The target was an SMI1/KNR4 family protein.

Target sequence: MKKIDFYDVGNPIIQKDIDDFEAKFNIRLPQNYKKLLLRFNGGIPSEDCIYIDGEEGSIGGFYSLTRNEALLENAITDFQLIEDIIPKNYVPIAYDAFGNPYCISIDKKNYGEIFCWFLDTGDEEGIFVANTLEEFLGGEI

Starting nanobody, numbered sequentially along its chain: QVQLVESGGGLVQAGGSLRLSCAASGFTYPPRIMAWYRQAPGKEREWVAAIVPGYGTLKYADSVKGRFTISRDNAKNTVYLQMNSLKPEDTAVYYCYVFAKLFYWGQGTQVTVSA

This is the structural model for those sequences.
């Protein structure tokens, strides 16, 4: 499995920034996602083509702890509190070319699995995408 | 080019009212959420109120429920925040925010509530 790469990455962050974020939202993010945040803090994967149920999809970018136009905090607030369409145990971490969120599960039953919510279909449930963040990205973090 | 232009801030005595406006333009994708945030000195920016234009849903932070009203003029794509019964703790820079595919922020307008 090859090492992943990103471009248009966010400003560097430290572990304390992630700890403060976890405390604020009372969540524990998966370790592989925290590693990704420390490496890139958002940005766009160099390999952005993925497949969902045999259909081609894309990764438009990852939310950042610090980039105002793609703040992770805003994604959580918008989807979980304001629109209330994504359960709190599914953390939005990325988006496709149309703004549909990819979420990582922090639920005990499927911890670390990746799901997508297609916002324009009226579906209330996420669609399974990948077993792990590494599988989702097609590479080693 | 996306532009969010806030207006209506100022100095007001406790118990008074202000009406904030945000003119939104330049969006390729329709706004999914239009909202107000605020940031007091030395504090983190916090959500205040939101409207989901497609459904007309209105949401408010507990600290402003019953005092603030968010509304929107569909024809002008303008969002308003009517702030009544203002308290000194409402003193902050108020930011217009739009979620359309990505997140967009205005430059902010100062609201100062004196005792």
């Amino acid at each position: 499995m090859k090492k992943i790469d990103f471009y248009d990455v966010g400003n560097p962050i430290i572990q304390k920034d992630i700890d403060d974020f976890e405390a604020k939202f009372n969540i524990r993010l998966p370790q592989n996602y925290k590693k990704l945040l420390l490496r890139f803090n958002g940005g766009i994967p160099s390999e952005d083509c993925i497949y969902i149920d045999g259909e081609e999809g894309s990764i438009g970018g990852f939310y950042s702890l610090t980039r105002n136009e793609a703040l992770l905090e805003n994604a959580i607030t918008d989807f979980q509190l304001i629109e209330d369409i994504i359960p709190k145990n599914y953390v939005p971490i990325a988006y496709d070319a149309f703004g549909n969120p990819y979420c990582i599960s922090i639920d005990k039953k499927n911890y670390g699995e990746i799901f997508c919510w297609f916002l324009d279909t009226g579906d209330e449930e996420g669609i399974f995408v990948a077993n792990t963040l590494e599988e989702f990205l097609g590479g080693e973090i | 080019q996306v532009q969010l232009v806030e207006s209506g801030g100022g100095l007001v005595q406790a118990g008074g009212s202000l009406r904030l406006s945000c003119a939104a333009s330049g969006f390729t994708y329709p706004p999914r959420i239009m909202a107000w945030y605020r940031q007091a000195p030395g504090k983190e920016r916090e959500w205040v109120a939101a409207i989901v234009p497609g459904y007309g849903t209105l949401k408010y932070a507990d600290s402003v429920k019953g005092r603030f009203t968010i509304s929107r003029d569909n024809a002008k794509n303008t969002v308003y925040l009517q702030m009544n019964s203002l308290k000194p703790e409402d003193t902050a820079v108020y930011y217009c925010y739009v979620f359309a595919k990505l997140f967009y922020w205005g430059q902010g307008t100062q609201v100062t509530v004196s005792a």

All structures and binding effects described here were computed, not measured.

The first round tested I33N in the binder's CDR1, where isoleucine lay against the target's Asp78, Ile82 and Glu83. The substitution was computed to be highly unfavorable, and the starting design remained the parent sequence. The variant could not be placed reliably on the target, so its contacts were unknown. A polar amide was probably a poor replacement for the hydrocarbon surface beside target Ile82.

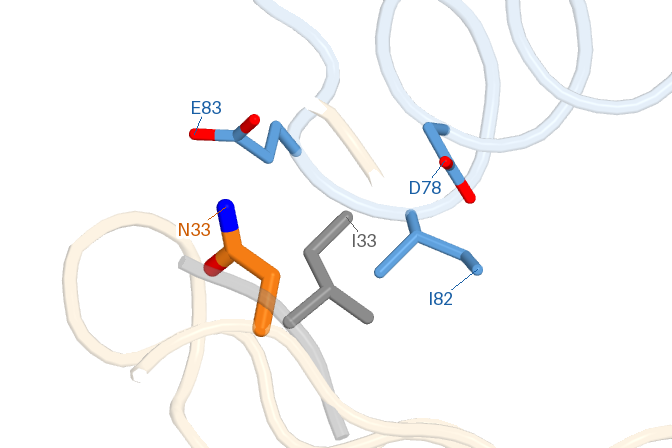
I33N overlaid on the parent's pose near target Asp78, Ile82 and Glu83, with the old side chain in gray, the new one in orange and target residues in blue. The close-ups each come from a single predicted structure, whose polar contacts are dashed; some don't hold up in repeat predictions, and the text doesn't count them.

Round two made P53V in CDR2, at a proline with no consistent target contact. The modelled interface improved, and P53V entered the parent sequence. Valine made no lasting contact either, but its binder neighbor Val52 now rested on target Ile82 and Glu83, while binder Lys101 lost its packing against target Ala97. Because proline restricts the backbone, removing it may have let CDR2 settle more comfortably.

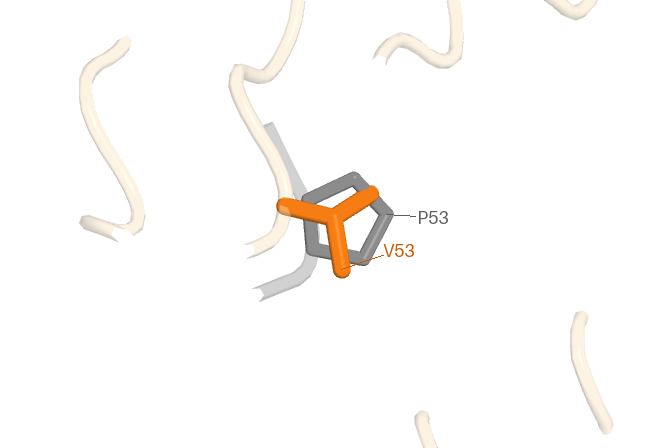
P53V, with no target residue near enough to be drawn.

Next came K101R in CDR3. The lysine donated a hydrogen bond to the backbone of target Ala97 and leaned on target Phe98. The substitution was computed to be neutral and was not kept. Arginine made the same contacts, suggesting that its larger charged group had nothing extra to offer here.

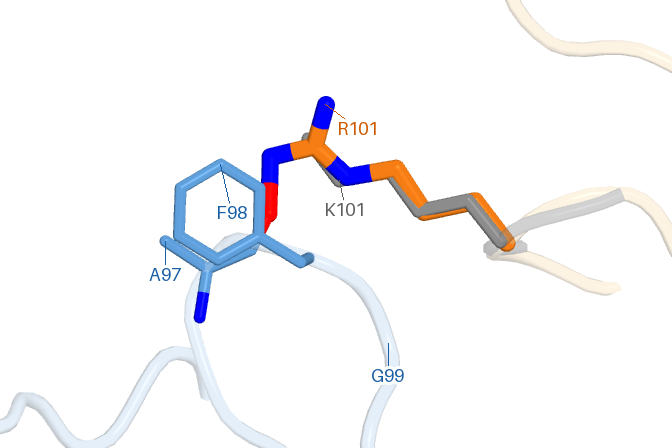
K101R beside target Ala97, Phe98 and Gly99.

In round four, F99W enlarged a CDR3 ring that touched target Asp78 and Phe79. The variant was inferior by the score and was set aside. Tryptophan kept the contact with target Phe79 and reached Leu119, but left Asp78. Binder Arg32 and Glu44 gained packing, whereas binder Val52 came away from target Ile82 and binder Lys59 lost its hydrogen bond to the backbone of target Leu81. The bulkier ring may have nudged the binder out of position on this helix.

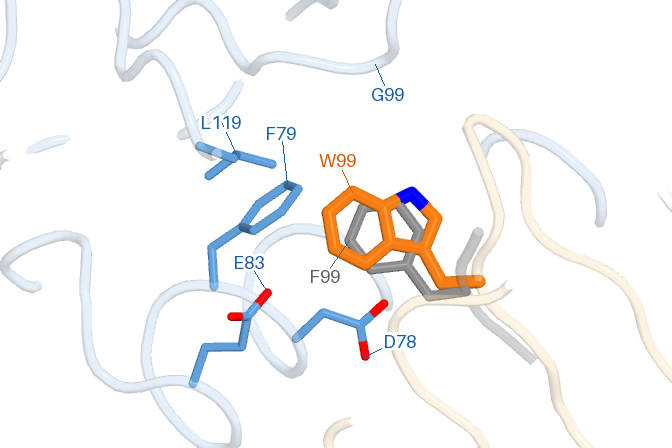
F99W among target Asp78, Phe79, Glu83, Gly99 and Leu119.

Round five applied V52T to the CDR2 valine that sat against target Ile82 and Glu83. This was computed to be favorable, and the parent sequence became P53V+V52T. Threonine only grazed those residues, while binder Lys101 regained its packing on target Ala97. A hydroxyl may suit a partly exposed site near a glutamate better than a methyl does, though the contacts alone did not explain the gain.

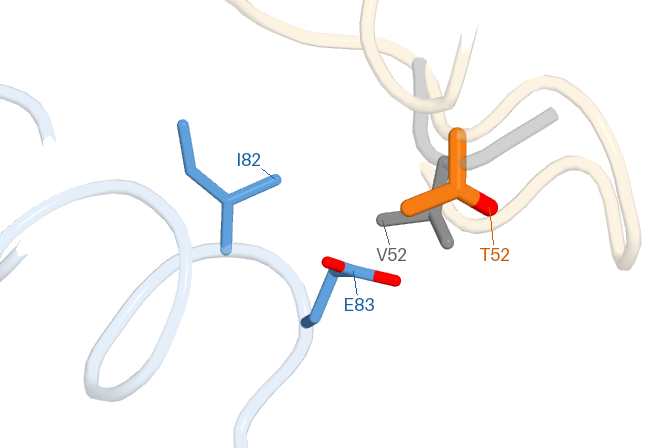
V52T next to target Ile82 and Glu83.

The sixth round, Y97A, concerned a CDR3 tyrosine that lay across target Asn74 and Asp78 and hydrogen-bonded to the latter. The variant was far inferior by the score and was discarded. No trustworthy binding arrangement emerged. Removing both ring and hydroxyl presumably took away a central support of the interface.

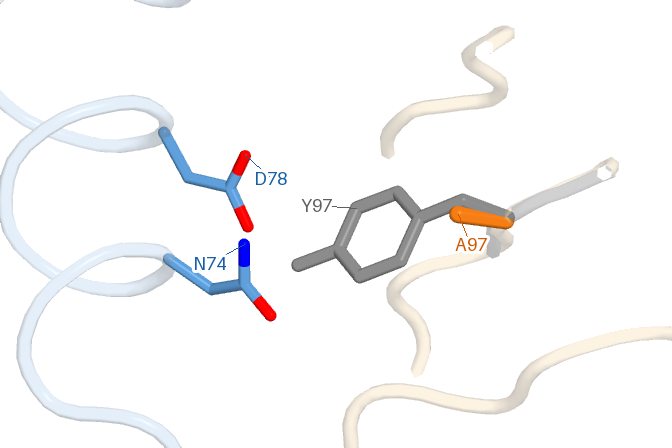
Y97A overlaid on the parent's pose, with target Asn74 and Asp78.

Y97D then replaced the same tyrosine, with its contacts to target Asn74 and Asp78, by a short acidic residue. The modelled interface deteriorated sharply, so tyrosine stayed. The aspartate formed a hydrogen bond with target Asn74 but brought its negative charge close to Asp78. Nearby packing also shifted, with binder Phe99 leaving target Asp78 and binder Phe103 trading target Leu71 for Asp78. Charge repulsion probably compounded the loss of the ring.

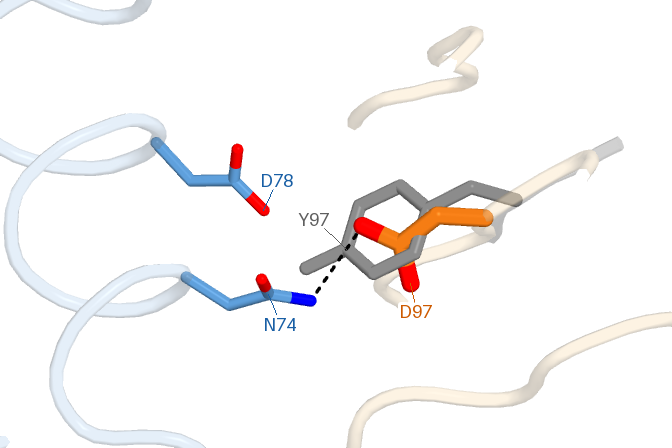
Y97D facing target Asn74 and Asp78.

Round eight tried K101L, at the lysine that now packed against target Ala97 and Phe98 as well as bonding to the Ala97 backbone. The variant was about level by the score, and the parent sequence was retained. Leucine gave up the hydrogen bond and nestled against target Phe98 and Gly99. Nonpolar contact apparently made up for the missing bond, and a positive charge seemed unnecessary.

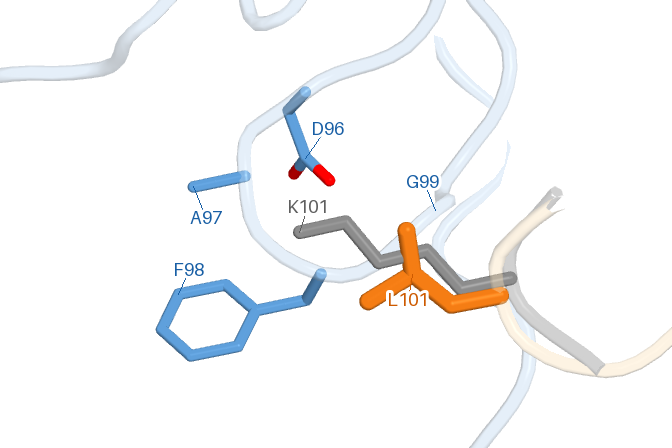
K101L alongside target Asp96, Ala97, Phe98 and Gly99.

In round nine, F99N put a small amide in place of the CDR3 ring that contacted target Asp78 and Phe79. The variant was superior by the score, making P53V+V52T+F99N the parent sequence. Asparagine hydrogen-bonded to target Asp78. In addition, binder Tyr29 gained a hydrogen bond to the backbone of target Ala97, and binder Lys101 reached target Tyr95. Together with the tryptophan result, this suggested that the site rewarded a polar partner for the aspartate more than aromatic bulk.

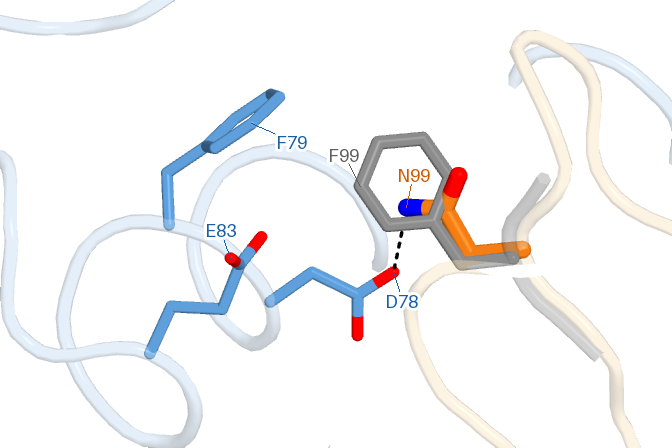
F99N with target Asp78, Phe79 and Glu83.

Round ten examined F103M in CDR3. The phenylalanine occupied a site lined by target Tyr63, Glu69, Ala70, Leu71, Asn74 and Ala75, and its backbone was hydrogen-bonded to that of Glu69. The modelled interface was essentially unchanged, and the substitution was not adopted. Methionine preserved all these contacts, implying that a large, flexible hydrophobic side chain could stand in for the ring.

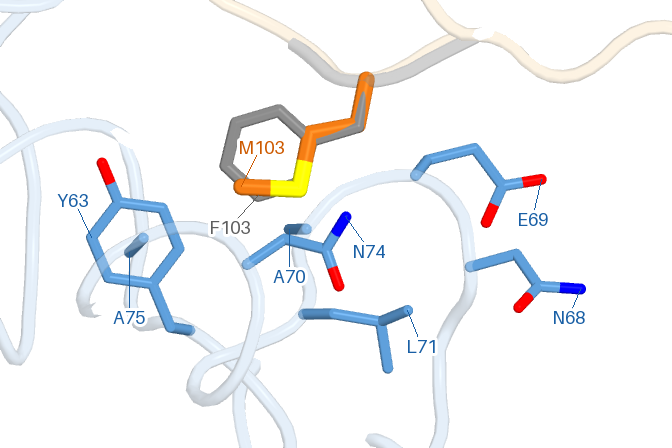
F103M surrounded by target Tyr63, Asn68, Glu69, Ala70, Leu71, Asn74 and Ala75.

F103P followed, at the same phenylalanine with its broad packing and backbone bond to target Glu69. It was computed to be strongly unfavorable and was dropped. Proline touched only target Glu69, and the hydrogen bond disappeared, as expected for a residue with no backbone NH. Binder Tyr29 also lost its contacts with target Ala97 and Phe98, and binder Lys101 left target Tyr95. Both the emptied site and the missing bond probably mattered, but this substitution could not separate them.

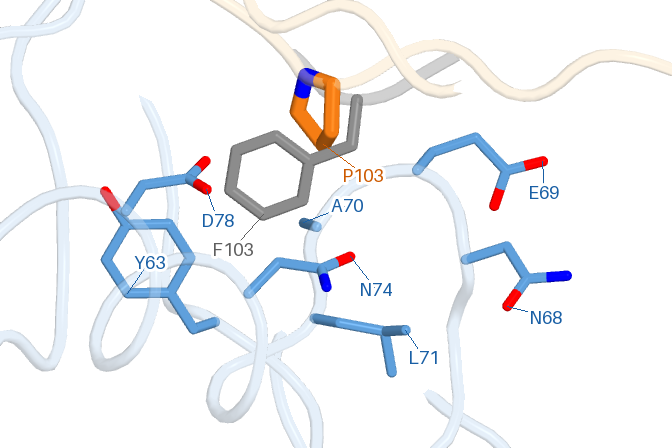
F103P with target Tyr63, Asn68, Glu69, Ala70, Leu71, Asn74 and Asp78.

Round twelve introduced A50G in CDR2, where the alanine methyl met target Ile82. The computed effect was negligible, and alanine was kept. Glycine scarcely reached that isoleucine, but binder Thr52 closed onto target Ile82 and Glu83, and binder Trp47 onto target Thr77. These neighbors may have compensated for the lost methyl.

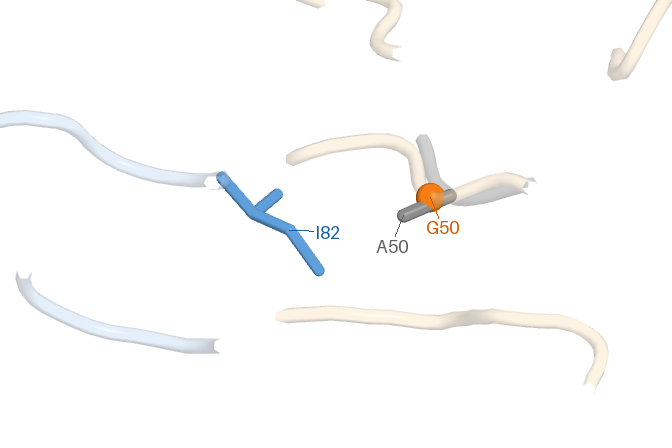
A50G near target Ile82.

In round thirteen, Y29W exchanged the CDR1 tyrosine that lay on target Phe98 and bonded to the backbone of target Ala97. The variant roughly tied with the parent sequence and was not carried forward. Tryptophan still met target Phe98 but made no hydrogen bond, and binder Lys101 lost contact with target Tyr95. The broader ring perhaps offset these losses.

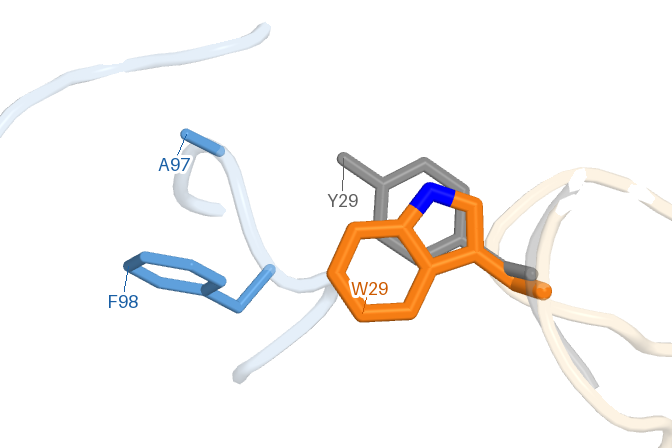
Y29W beside target Ala97 and Phe98.

Round fourteen tested Y97H, returning to the tyrosine that covered target Asn74 and Asp78 and hydrogen-bonded to the aspartate. The modelled interface deteriorated greatly, and tyrosine was again retained. Histidine kept the contact with target Asn74 and a hydrogen bond to Asp78, but no longer packed against that aspartate, which binder Asn99 now did. Binder Lys101 also left target Tyr95. The penalty was larger than these modest changes would suggest, but all the replacements at this position pointed to a need for tyrosine's size and reach.

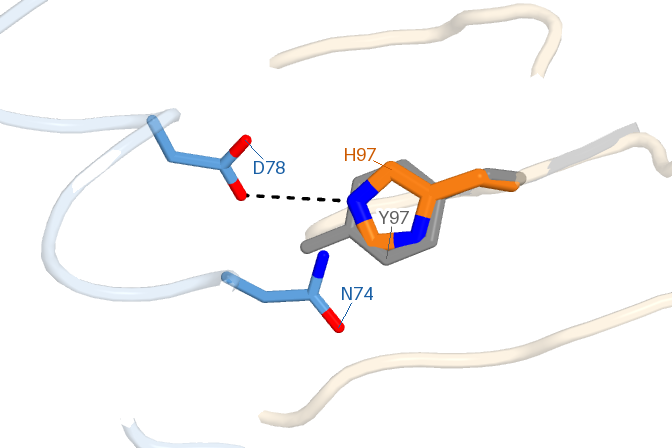
Y97H next to target Asn74 and Asp78.

Round fifteen made I33K, placing a positive charge where the CDR1 isoleucine touched target Asp78, Ile82 and Glu83. The variant was much inferior by the score, and the parent sequence stood. Lysine formed a salt bridge with target Asp78 and still touched Glu83, but lost Ile82. In the binder's framework, Tyr37 and Arg45 lost hydrogen bonds to target Asn74 and Asn68, respectively, and Trp47 separated from target Leu81. As with asparagine, the likely problem was the loss of a hydrophobic fit, which even a complementary charge could not repay.

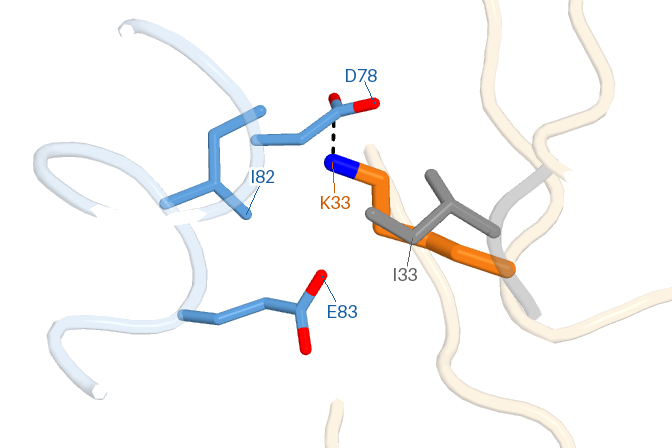
I33K with target Asp78, Ile82 and Glu83.

The best design overall was P53V+V52T+F99N. It was far superior to the starting nanobody by the score, and its interface was predicted with confidence.

Final sequence: QVQLVESGGGLVQAGGSLRLSCAASGFTYPPRIMAWYRQAPGKEREWVAAITVGYGTLKYADSVKGRFTISRDNAKNTVYLQMNSLKPEDTAVYYCYVNAKLFYWGQGTQVTVSA

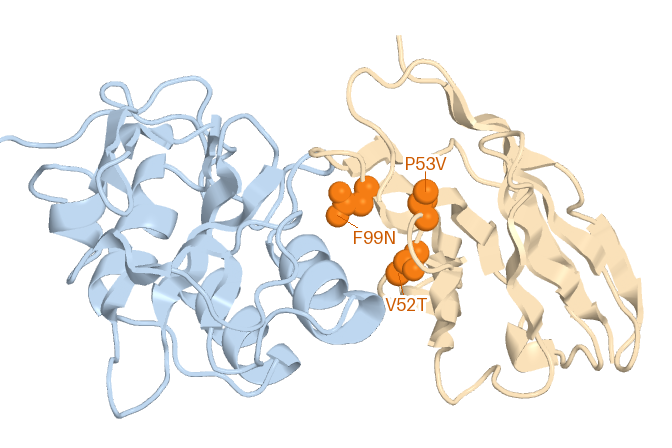
The whole final complex, with the target in pale blue, the binder in pale orange and the side chains changed by P53V+V52T+F99N as orange spheres.

The predictions favored a binder that combined close packing with hydrogen bonds along the target's helical surface from Asn74 to Glu83. On the binder, this meant hydrophobic Ile33 against target Ile82, Tyr97 across target Asn74 and Asp78, and small, polar Asn99 as another partner for that aspartate. Binder position 103 called for a large nonpolar residue, phenylalanine or methionine, with a backbone NH available to target Glu69. In CDR2, threonine at 52 and valine at 53 were preferred despite little direct contact. Binder Arg32, Tyr37, Glu44, Arg45, Trp47, Lys59, Leu102 and Trp105 supplied further modelled contacts but were never varied.

The predictions tolerated tryptophan at binder position 29, glycine at 50, and arginine or leucine at 101, without rewarding them. They argued against polar or charged residues at 33, smaller or acidic residues at 97, extra bulk at 99, and proline at 103.